# Tuning a nanobody against a Pseudopedobacter lipase helper protein

The target is a lipase helper protein from Pseudopedobacter, or possibly one domain of it: MKRFFVTASLAMGLLMSAYAQDQKPAVKIPYYSQEFLDELKATPEQKAAINKLMDDFKAESKKVKANTALSEDEKKAEIAKLTKDRTAAYYKVLNEEQNQYIKTKRKQLATEATQTN

The starting binder is this nanobody: QVQLQESGGGLVQAGGSLRLSCAASGGTKDIYMMGWFRQAPGKEREFVAASNWFTDSTYYADSVRGRFTISRDNAKNTVYLEMNSLKPEDTAVYYCAANDKFVSPLSFAEGPDFWGQGTQVTVSS

Structure prediction before any mutation:
């Protein structure tokens, strides 16, 4: 349960320092890299599906950004929807063990980041 | 190749309800979006509703919002259109449609990749 919206990112000097530590780059997983997909033991079919997903996302994002019928705010909203859908599709391609592996790795990297500070 | 088969069309009185089904087969692991279009006599085919295959996101044409509900059963590779408060203006051939590419709802509404054969819905006054 998040505290009263302390995550609302107050921008005072002391809070900026505490905010930076709260916002430290905890997890940087290259989700779509072939190296990471190998780490997950992704099958050739899973790799192909994820590669296609990323290619399609890039092509569709380009179409949205080039759409002169949309305002800049509408483009941002459409890209946000595409990104949400891409993330959902990524995890749907993976099995439960692979999803759990990612969850564990995210936790481990977050712990290591706090320990090195 | 993705194949789409609609069912559930028919004759219904104004104010009534009808449920359409569309089952997908062949290549269904590649489906990202499924939905419905309709074509009334003498009119262009128009977008009705779409459902993202992987999320809870749904999209509707303004003319049906609040009256029609799209839903899906991923285990059966099936999408449904619950049509309530039907009007004579809803009379059309309803087509199931799908994309095998990750696309925006705008791109889907402009032209999906695959089409079913269509099912007639007739709303009498």
């Amino acid at each position: 349960m998040k505290r009263f919206f302390v995550t609302a990112s107050l921008a005072m000097g002391l809070l900026m320092s505490a905010y930076a530590q709260d916002q430290k780059p905890a997890v940087k997983i290259p989700y779509y890299s072939q190296e990471f997909l190998d780490e997950l033991k992704a099958t050739p079919e899973q790799k192909a599906a994820i590669n296609k997903l990323m290619d399609d996302f890039k092509a569709e994002s380009k179409k949205v950004k080039a759409n002169t019928a949309l305002s800049e705010d509408e483009k941002k909203a459409e890209i946000a929807k595409l990104t949400k859908d891409r993330t959902a599709a990524y995890y749907k391609v993976l099995n439960e063990e692979q999803n759990q592996y990612i969850k564990t790795k995210r936790k481990q990297l977050a712990t290591e980041a706090t320990q090195t500070n | 190749q993705v194949q789409l088969q609609e069912s559930g069309g028919g004759l219904v009185q104004a104010g009534g309800s009808l449920r359409l089904s569309c089952a997908a087969s062949g290549g269904t692991k590649d489906i990202y979006m499924m939905g419905w279009f309709r074509q009334a006599p003498g009119k262009e085919r128009e977008f009705v509703a779409a459902s993202n295959w992987f999320t809870d996101s749904t999209y509707y044409a303004d003319s049906v919002r609040g009256r029609f509900t799209i839903s899906r059963d991923n285990a059966k590779n099936t999408v449904y259109l619950e049509m309530n408060s039907l009007k004579p203006e809803d009379t059309a051939v309803y087509y199931c449609a799908a994309n095998d590419k990750f696309v925006s709802p705008l791109s889907f509404a402009e032209g999906p990749d695959f089409w079913g054969q269509g099912t007639q819905v007739t709303v009498s006054s």

The site is mostly helical. The target offers nonpolar side chains, including Leu53, Phe57, Leu82 and Ala89, among charged ones such as Asp56, Glu60, Glu78, Lys81 and Asp85. The nanobody meets them with Tyr32 in CDR1, Asn52, Phe54 and Thr55 in CDR2, and a stretch of CDR3 from Asp100 to Ser107. Numbering is sequential along each chain and follows no antibody scheme.

Every structure and binding effect here is computed, and none is measured. Each mutant is built on, and compared with, the best design so far, called the current lead.

## Mutant 1: S57N

Problem: The binder's Ser57, in CDR2, only grazes target Asp85. What does a longer polar side chain do?

Solution: S57N is predicted to be neutral, and the starting design remains the current lead. Asn57 and the binder's Tyr59 both gain hydrogen bonds to Asp85. Such bonds may earn little when their partners could bond to water instead.

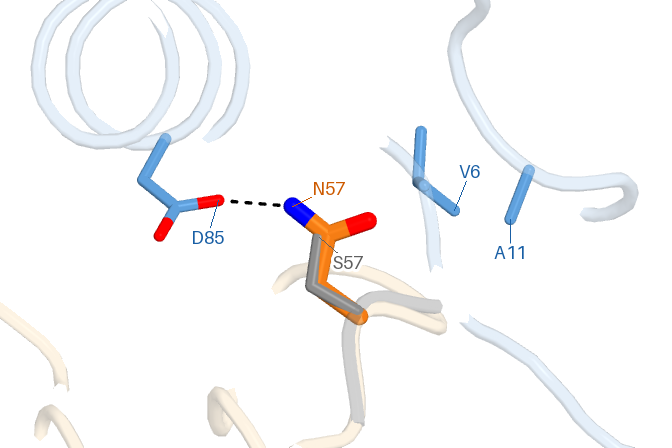
S57N near target Asp85, with the old binder laid onto the new pose, the old side chain gray, the new one orange and target residues blue. The close-ups each come from a single predicted structure, whose polar contacts are dashed; the discussion ignores those that don't recur across predictions.

## Mutant 2: K101Y

Problem: In CDR3, Lys101 makes slight contact with the target's Lys52 and Asp56. How does an aromatic ring compare?

Solution: Computed binding goes down sharply, and the mutation is dropped. The mutant has no reliable placement on the target. Lysine's sparse contacts don't explain this, though its positive charge may help near Asp56.

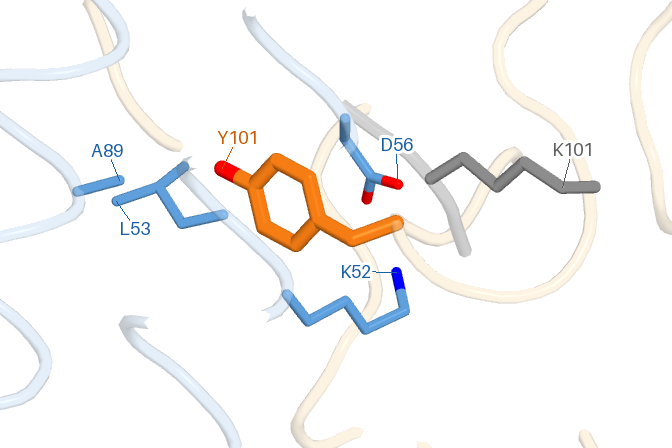
K101Y laid onto the earlier design's pose, near target Lys52, Leu53, Asp56 and Ala89.

## Mutant 3: N52R

Problem: The binder's Asn52, in CDR2, hydrogen-bonds to target Asp85. What happens with arginine here?

Solution: N52R is predicted to stabilize the complex and joins the current lead. Arg52 lies against Asp85 and forms a salt bridge with it, while the binder's Phe102 loses some contact with target Asp56. Pairing opposite charges is the likely benefit.

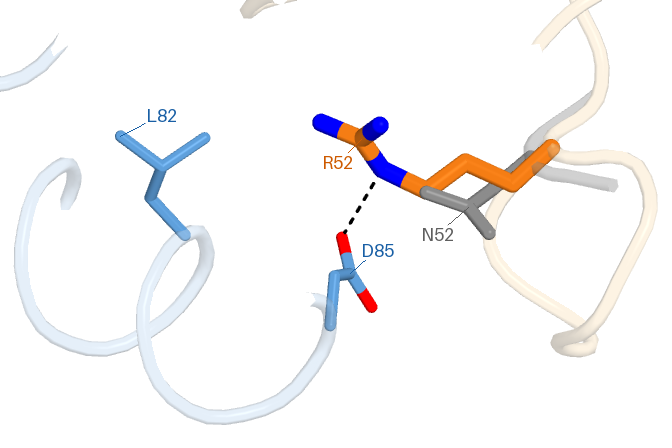
N52R beside target Leu82 and Asp85.

## Mutant 4: S57N

Problem: With Arg52 in place, the binder's Ser57 still just brushes target Asp85. How does asparagine fare in this setting?

Solution: The mutant scores far below the current lead and is set aside. No dependable pose emerges. Asn57 might compete with Arg52 for room around Asp85, but the contacts don't establish a cause.

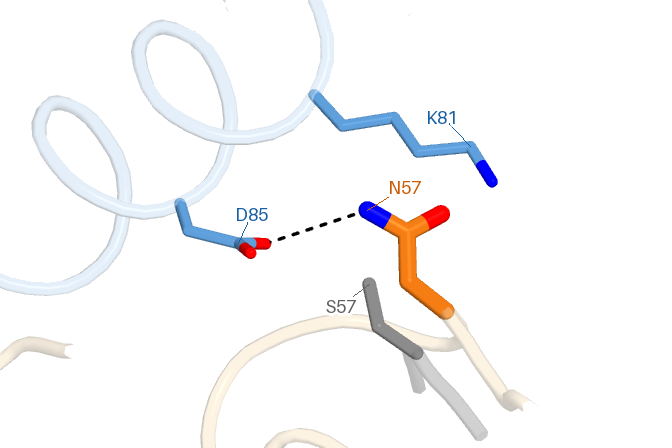
S57N near target Lys81 and Asp85.

## Mutant 5: F102L

Problem: Phe102 in CDR3 nestles among the target's Leu53, Phe57, Leu82, Asp85 and Arg86, and its backbone hydrogen-bonds to Asp56. What does a smaller hydrophobic residue change?

Solution: Computed binding goes up, so F102L is carried forward. The pose shifts, and Leu102 keeps Phe57, Leu82, Asp85 and Arg86 while giving up Leu53 and the backbone bond. The binder's Phe54 gains target Ala88, and its Ser107 loses a hydrogen bond to target Lys63. Leucine probably fits between the helices more comfortably than a rigid ring.

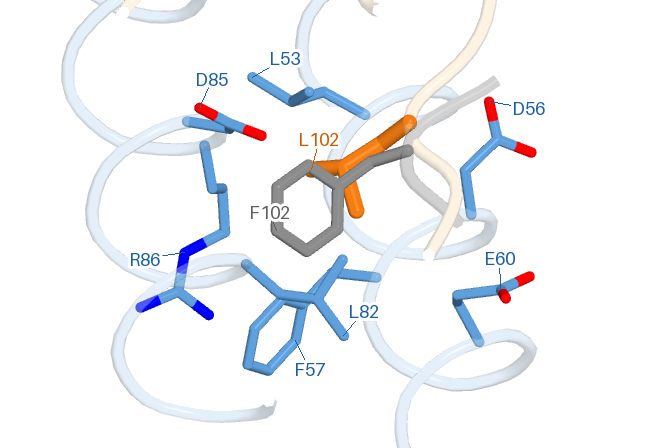
F102L among target Leu53, Phe57, Leu82, Asp85 and Arg86, with the old binder laid onto the new pose.

## Mutant 6: F54N

Problem: The ring of Phe54 in CDR2 covers target Ala88, Ala89 and Lys92. What if it becomes a small amide?

Solution: The mutant scores about level with the current lead, which stays. Asn54 keeps Ala88, loses Ala89 and hydrogen-bonds to Lys92. The binder's Thr55 picks up target Lys84, and Leu102 trades target Leu82 for Asp56. The new bond may offset the lost nonpolar contact.

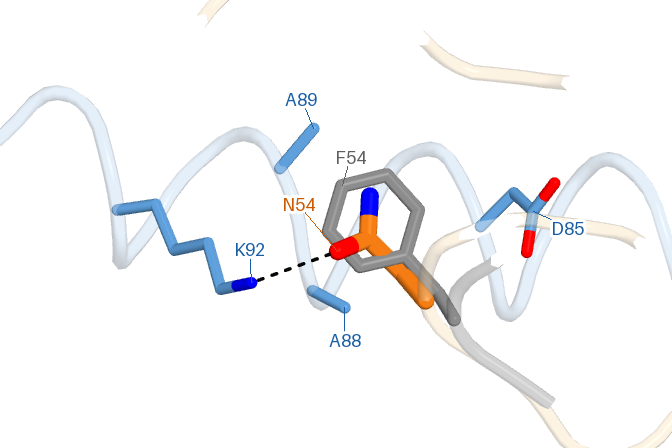
F54N beside target Ala88, Ala89 and Lys92.

## Mutant 7: Y32R

Problem: Tyr32 in CDR1 rests against the target's Leu53 and Ala89. How does a long, charged side chain do there?

Solution: Y32R is predicted to be strongly deleterious and is discarded. Arg32 only skims Leu53, Asp85 and Ala89. Two contacts gained elsewhere do not make up for this, and the binder's Phe54 loses target Ala88. Arginine seems a poor substitute for a broad ring over nonpolar residues.

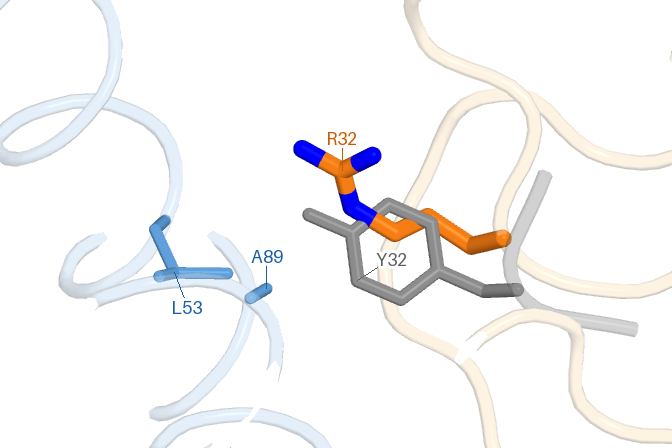
Y32R with target Leu53 and Ala89.

## Mutant 8: Y59F and L102T

Problem: The binder's Tyr59, in CDR2, lightly contacts target Glu78 and Lys81, while its Leu102 sits against Phe57, Leu82, Asp85 and Arg86. What follows when the first loses its hydroxyl and the second becomes threonine?

Solution: The pair is predicted to destabilize the complex severely, with no trustworthy pose, and neither mutation is kept. Short, polar threonine may underfill the hydrophobic pocket, but its effect can't be separated from that of Y59F.

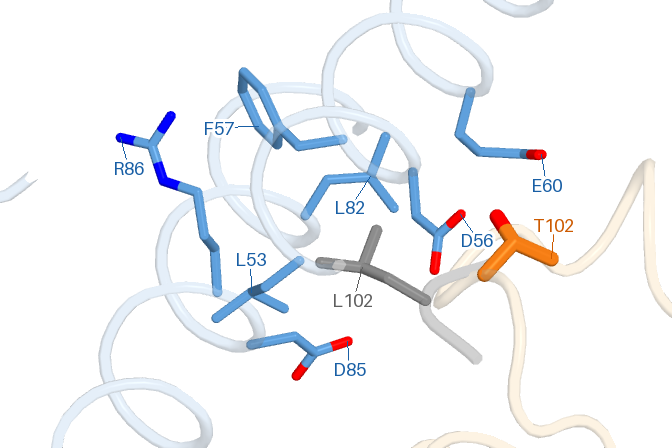
L102T laid onto the earlier design's pose, among target Leu53, Phe57, Leu82, Asp85 and Arg86.

## Mutant 9: R52N and P105F

Problem: The binder's Arg52 now forms salt bridges with target Glu78 and Asp85 and leans on Lys81. Pro105, in CDR3, also contacts Glu78. What comes of restoring Asn52 while putting phenylalanine at 105?

Solution: Computed binding is about unchanged, so Arg52 and Pro105 stay. Asn52 hydrogen-bonds to Asp85, and Phe105 finds no consistent partner. The pose shifts, bringing the binder's Leu102, Leu106 and Ser107 to target Leu53, Glu78 and Lys63, respectively. These gains may balance the lost salt bridges.

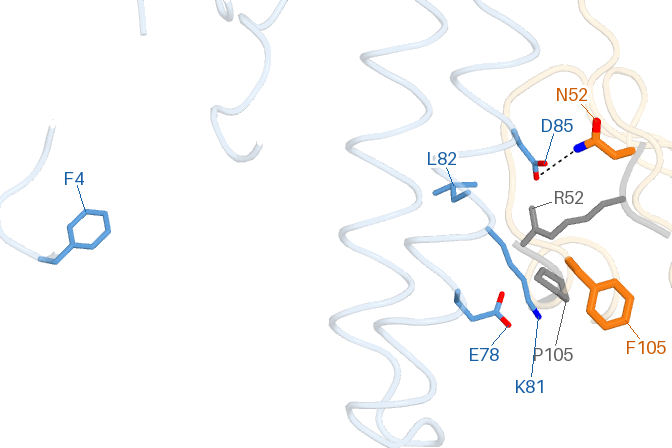
R52N and P105F with target Glu78, Lys81, Leu82 and Asp85.

## Mutant 10: K101E

Problem: The binder's Lys101 remains at the fringe of target Lys52 and Asp56. What does reversing its charge do?

Solution: K101E scores far below the current lead, yields no credible pose and is rejected. Glutamate could be repelled by Asp56. Since tyrosine also fares badly, losing the lysine may be what matters, whether for its charge or for the shape of the loop.

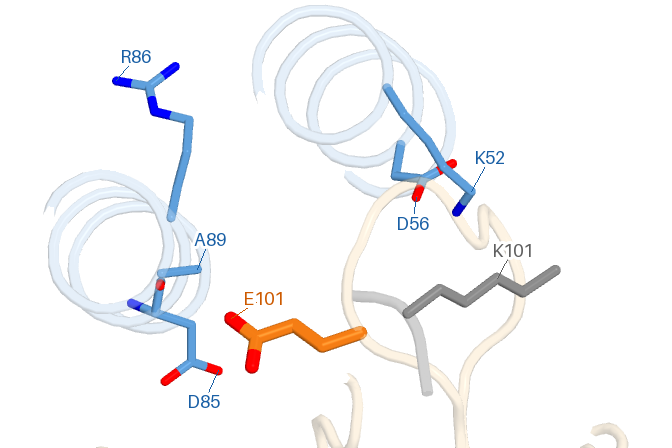
K101E laid onto the earlier design's pose, near target Lys52, Asp56, Asp85 and Arg86.

## Mutant 11: S57N

Problem: In the current lead, which carries Arg52 and Leu102, the binder's Ser57 lies against target Lys81. What does asparagine do here?

Solution: S57N is predicted to be beneficial and enters the current lead. Asn57 also lies against Lys81, so the contacts don't explain the gain. The same mutation has now given three different outcomes, perhaps because the pose shift after F102L changed its surroundings.

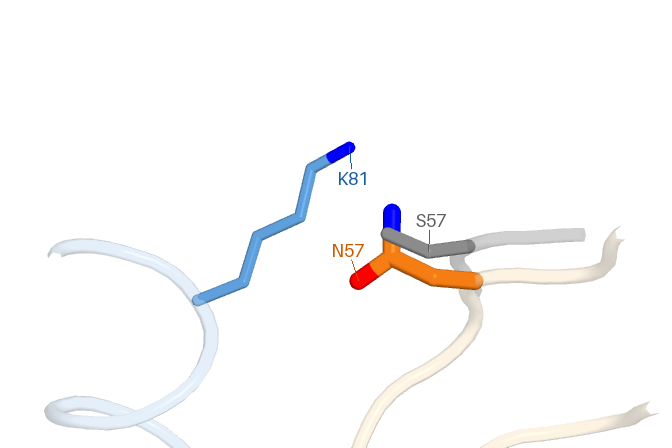
S57N beside target Lys81.

## Mutant 12: P105R

Problem: The binder's Pro105 now has only glancing contact with target Glu78. How does arginine fare beside that acid?

Solution: Computed binding drops steeply, and proline stays. The complex cannot be modelled with confidence. Phenylalanine was tolerated here in a double mutant, so the trouble may lie with arginine itself more than with losing proline. A nearby opposite charge does not guarantee a salt bridge.

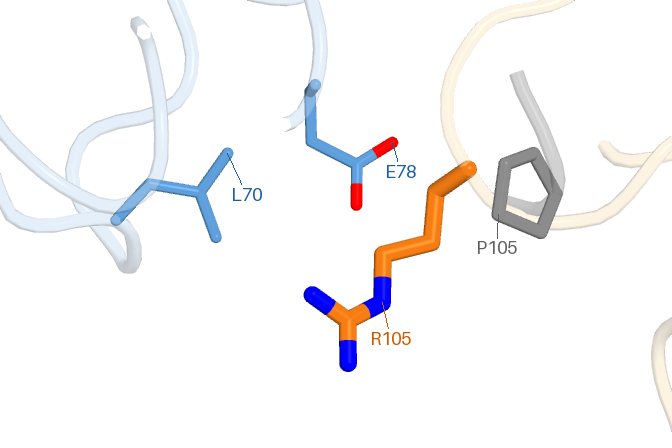
P105R near target Leu70 and Glu78.

## Mutant 13: L102W

Problem: The binder's Leu102 is surrounded by target Asp56, Phe57, Leu82, Asp85 and Arg86. What happens with tryptophan in its place?

Solution: L102W is predicted to destabilize the complex greatly and is not adopted. No convincing pose is found. The double ring is probably too large for a pocket that already favors leucine over phenylalanine.

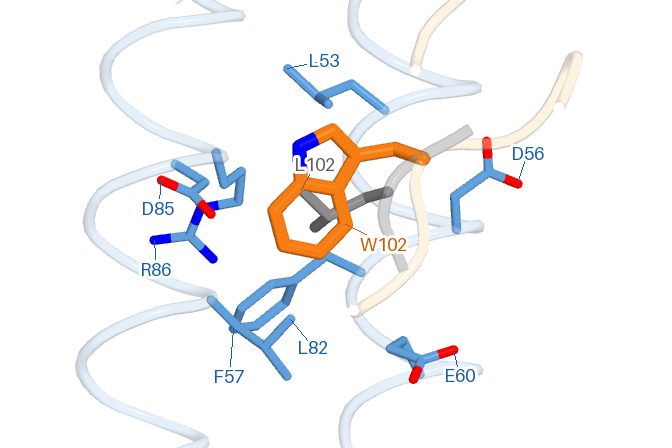
L102W among target Asp56, Phe57, Leu82, Asp85 and Arg86.

## Mutant 14: Y32V

Problem: The binder's Tyr32 still spans target Leu53 and Ala89. How does a compact nonpolar residue compare?

Solution: This mutant scores far below the current lead, so tyrosine is retained. Val32 makes no lasting contact with the target. Valine appears to lack the reach, just as arginine appears to lack the broad nonpolar face.

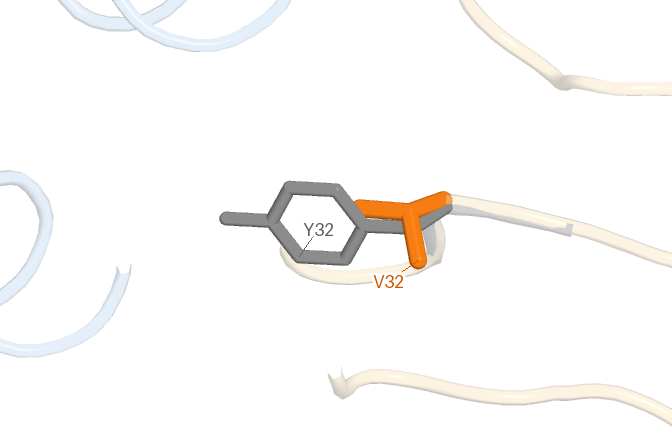
Y32V with the old binder laid onto the new pose and no target residue close enough to be drawn.

## Mutant 15: F54L and P105M

Problem: The binder's Phe54 contacts target Ala88, Ala89 and Lys92, and its Pro105 grazes Glu78. What do leucine and methionine do together?

Solution: Computed binding goes up, and both mutations join the current lead. Leu54 keeps the two alanines, while Met105 hydrogen-bonds to Glu78 through its backbone, plausibly using the amide hydrogen that proline lacks. The binder's Lys29 gains a backbone bond to target Lys92, and Arg52 and Thr55 settle against Asp85. Arg52 loses target Lys81, and the binder's Ser104 loses Glu78. Neither mutation can be credited alone.

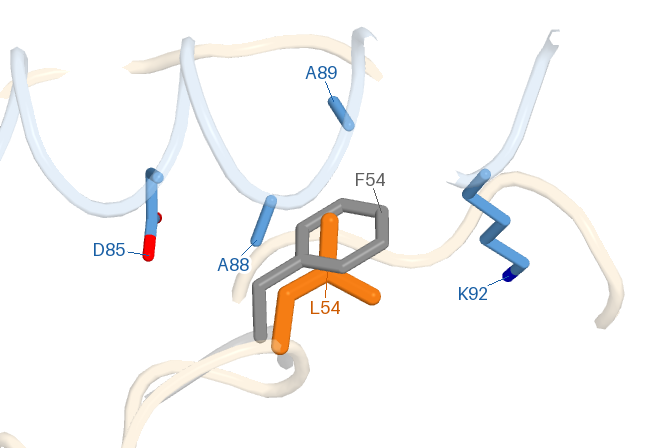
F54L beside target Ala88, Ala89 and Lys92.

## Mutant 16: S104R

Problem: Ser104 in CDR3 hydrogen-bonds to target Glu60 through both backbone and side chain, and fits against Glu60 and Leu82. What does arginine make of this spot?

Solution: S104R is predicted to be highly deleterious and is left behind. The mutant has no well-defined pose. Despite its complementary charge, arginine probably crowds a tight space and sacrifices serine's short-range bond.

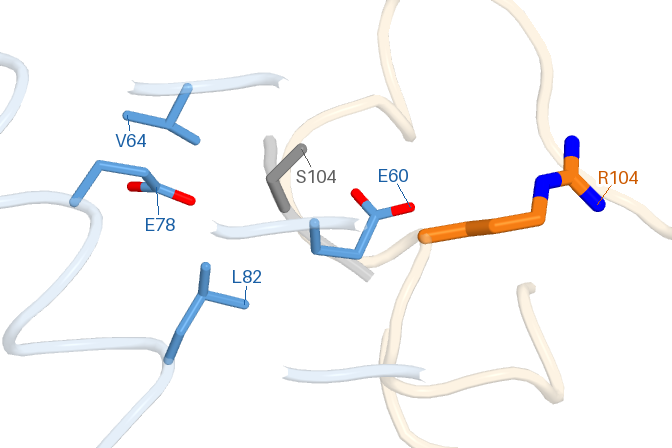
S104R laid onto the earlier design's pose, near target Glu60, Val64, Glu78 and Leu82.

## Mutant 17: L102H

Problem: The binder's Leu102 now touches target Leu53, Asp56, Phe57, Leu82 and Asp85. How does histidine suit this mixed lining?

Solution: Computed binding goes down a long way, and Leu102 stays. The pose is too uncertain to read contacts from. Burying a polar ring against Phe57 and the two leucines is likely costly, even with acids nearby.

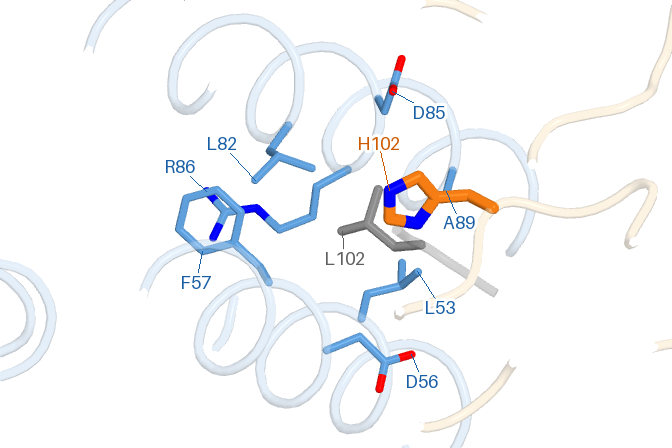
L102H among target Leu53, Asp56, Phe57, Leu82 and Asp85.

## Mutant 18: Y32Q and L54N

Problem: The binder's Tyr32 covers target Leu53 and Ala89, and its Leu54 covers Ala88 and Ala89. What happens when both become amides?

Solution: The double mutant scores below the current lead and is not kept. Gln32 merely brushes Ala89, and Asn54 exchanges the alanines for a hydrogen bond to target Lys92. Reduced nonpolar coverage is a plausible cause, though the two effects can't be separated.

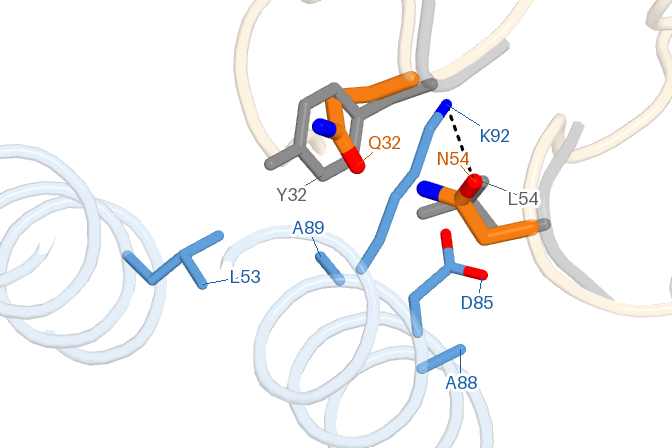
Y32Q and L54N with target Leu53, Ala88, Ala89 and Lys92.

## The final design

Mutant 15 is the best overall, carrying N52R, F54L, S57N, F102L and P105M. It scores far above the starting design, and its predicted interface is confident.

Its sequence is: QVQLQESGGGLVQAGGSLRLSCAASGGTKDIYMMGWFRQAPGKEREFVAASRWLTDNTYYADSVRGRFTISRDNAKNTVYLEMNSLKPEDTAVYYCAANDKLVSMLSFAEGPDFWGQGTQVTVSS

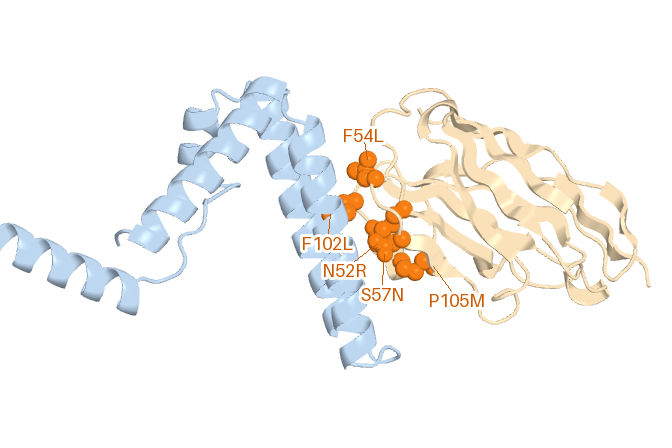
The final complex, with the target pale blue, the binder pale orange and side chains that differ from the start as orange spheres.

## What this target wants from a binder

The predictions favor a medium-sized hydrophobic side chain at binder position 102, between target Leu53, Phe57 and Leu82. Leucine does best of those tried, and phenylalanine is workable. Tyr32 supplies a broad ring over target Leu53 and Ala89. Position 54 is more forgiving, with leucine covering target Ala88 and Ala89 in the final model.

Around this core, the models favor well-placed polar partners for the target's acids. The binder's Arg52 bridges Glu78 and Asp85, Thr55 bonds to Asp85, and Tyr59 and the Met105 backbone bond to Glu78. Small Ser104 and Ser107 hold Glu60. At the edge, the binder's Leu106 rests on target Val64 and Leu70, and its Glu110 pairs with Lys63. Asn57, beside target Lys81, helps in only one of three backgrounds.

The predictions argue against tryptophan or histidine at binder position 102, against replacing Tyr32, and against replacing Lys101 despite its few contacts. They also disfavor arginine at 104 or 105: on this acidic surface, an added positive charge appears to help only where the side chain fits.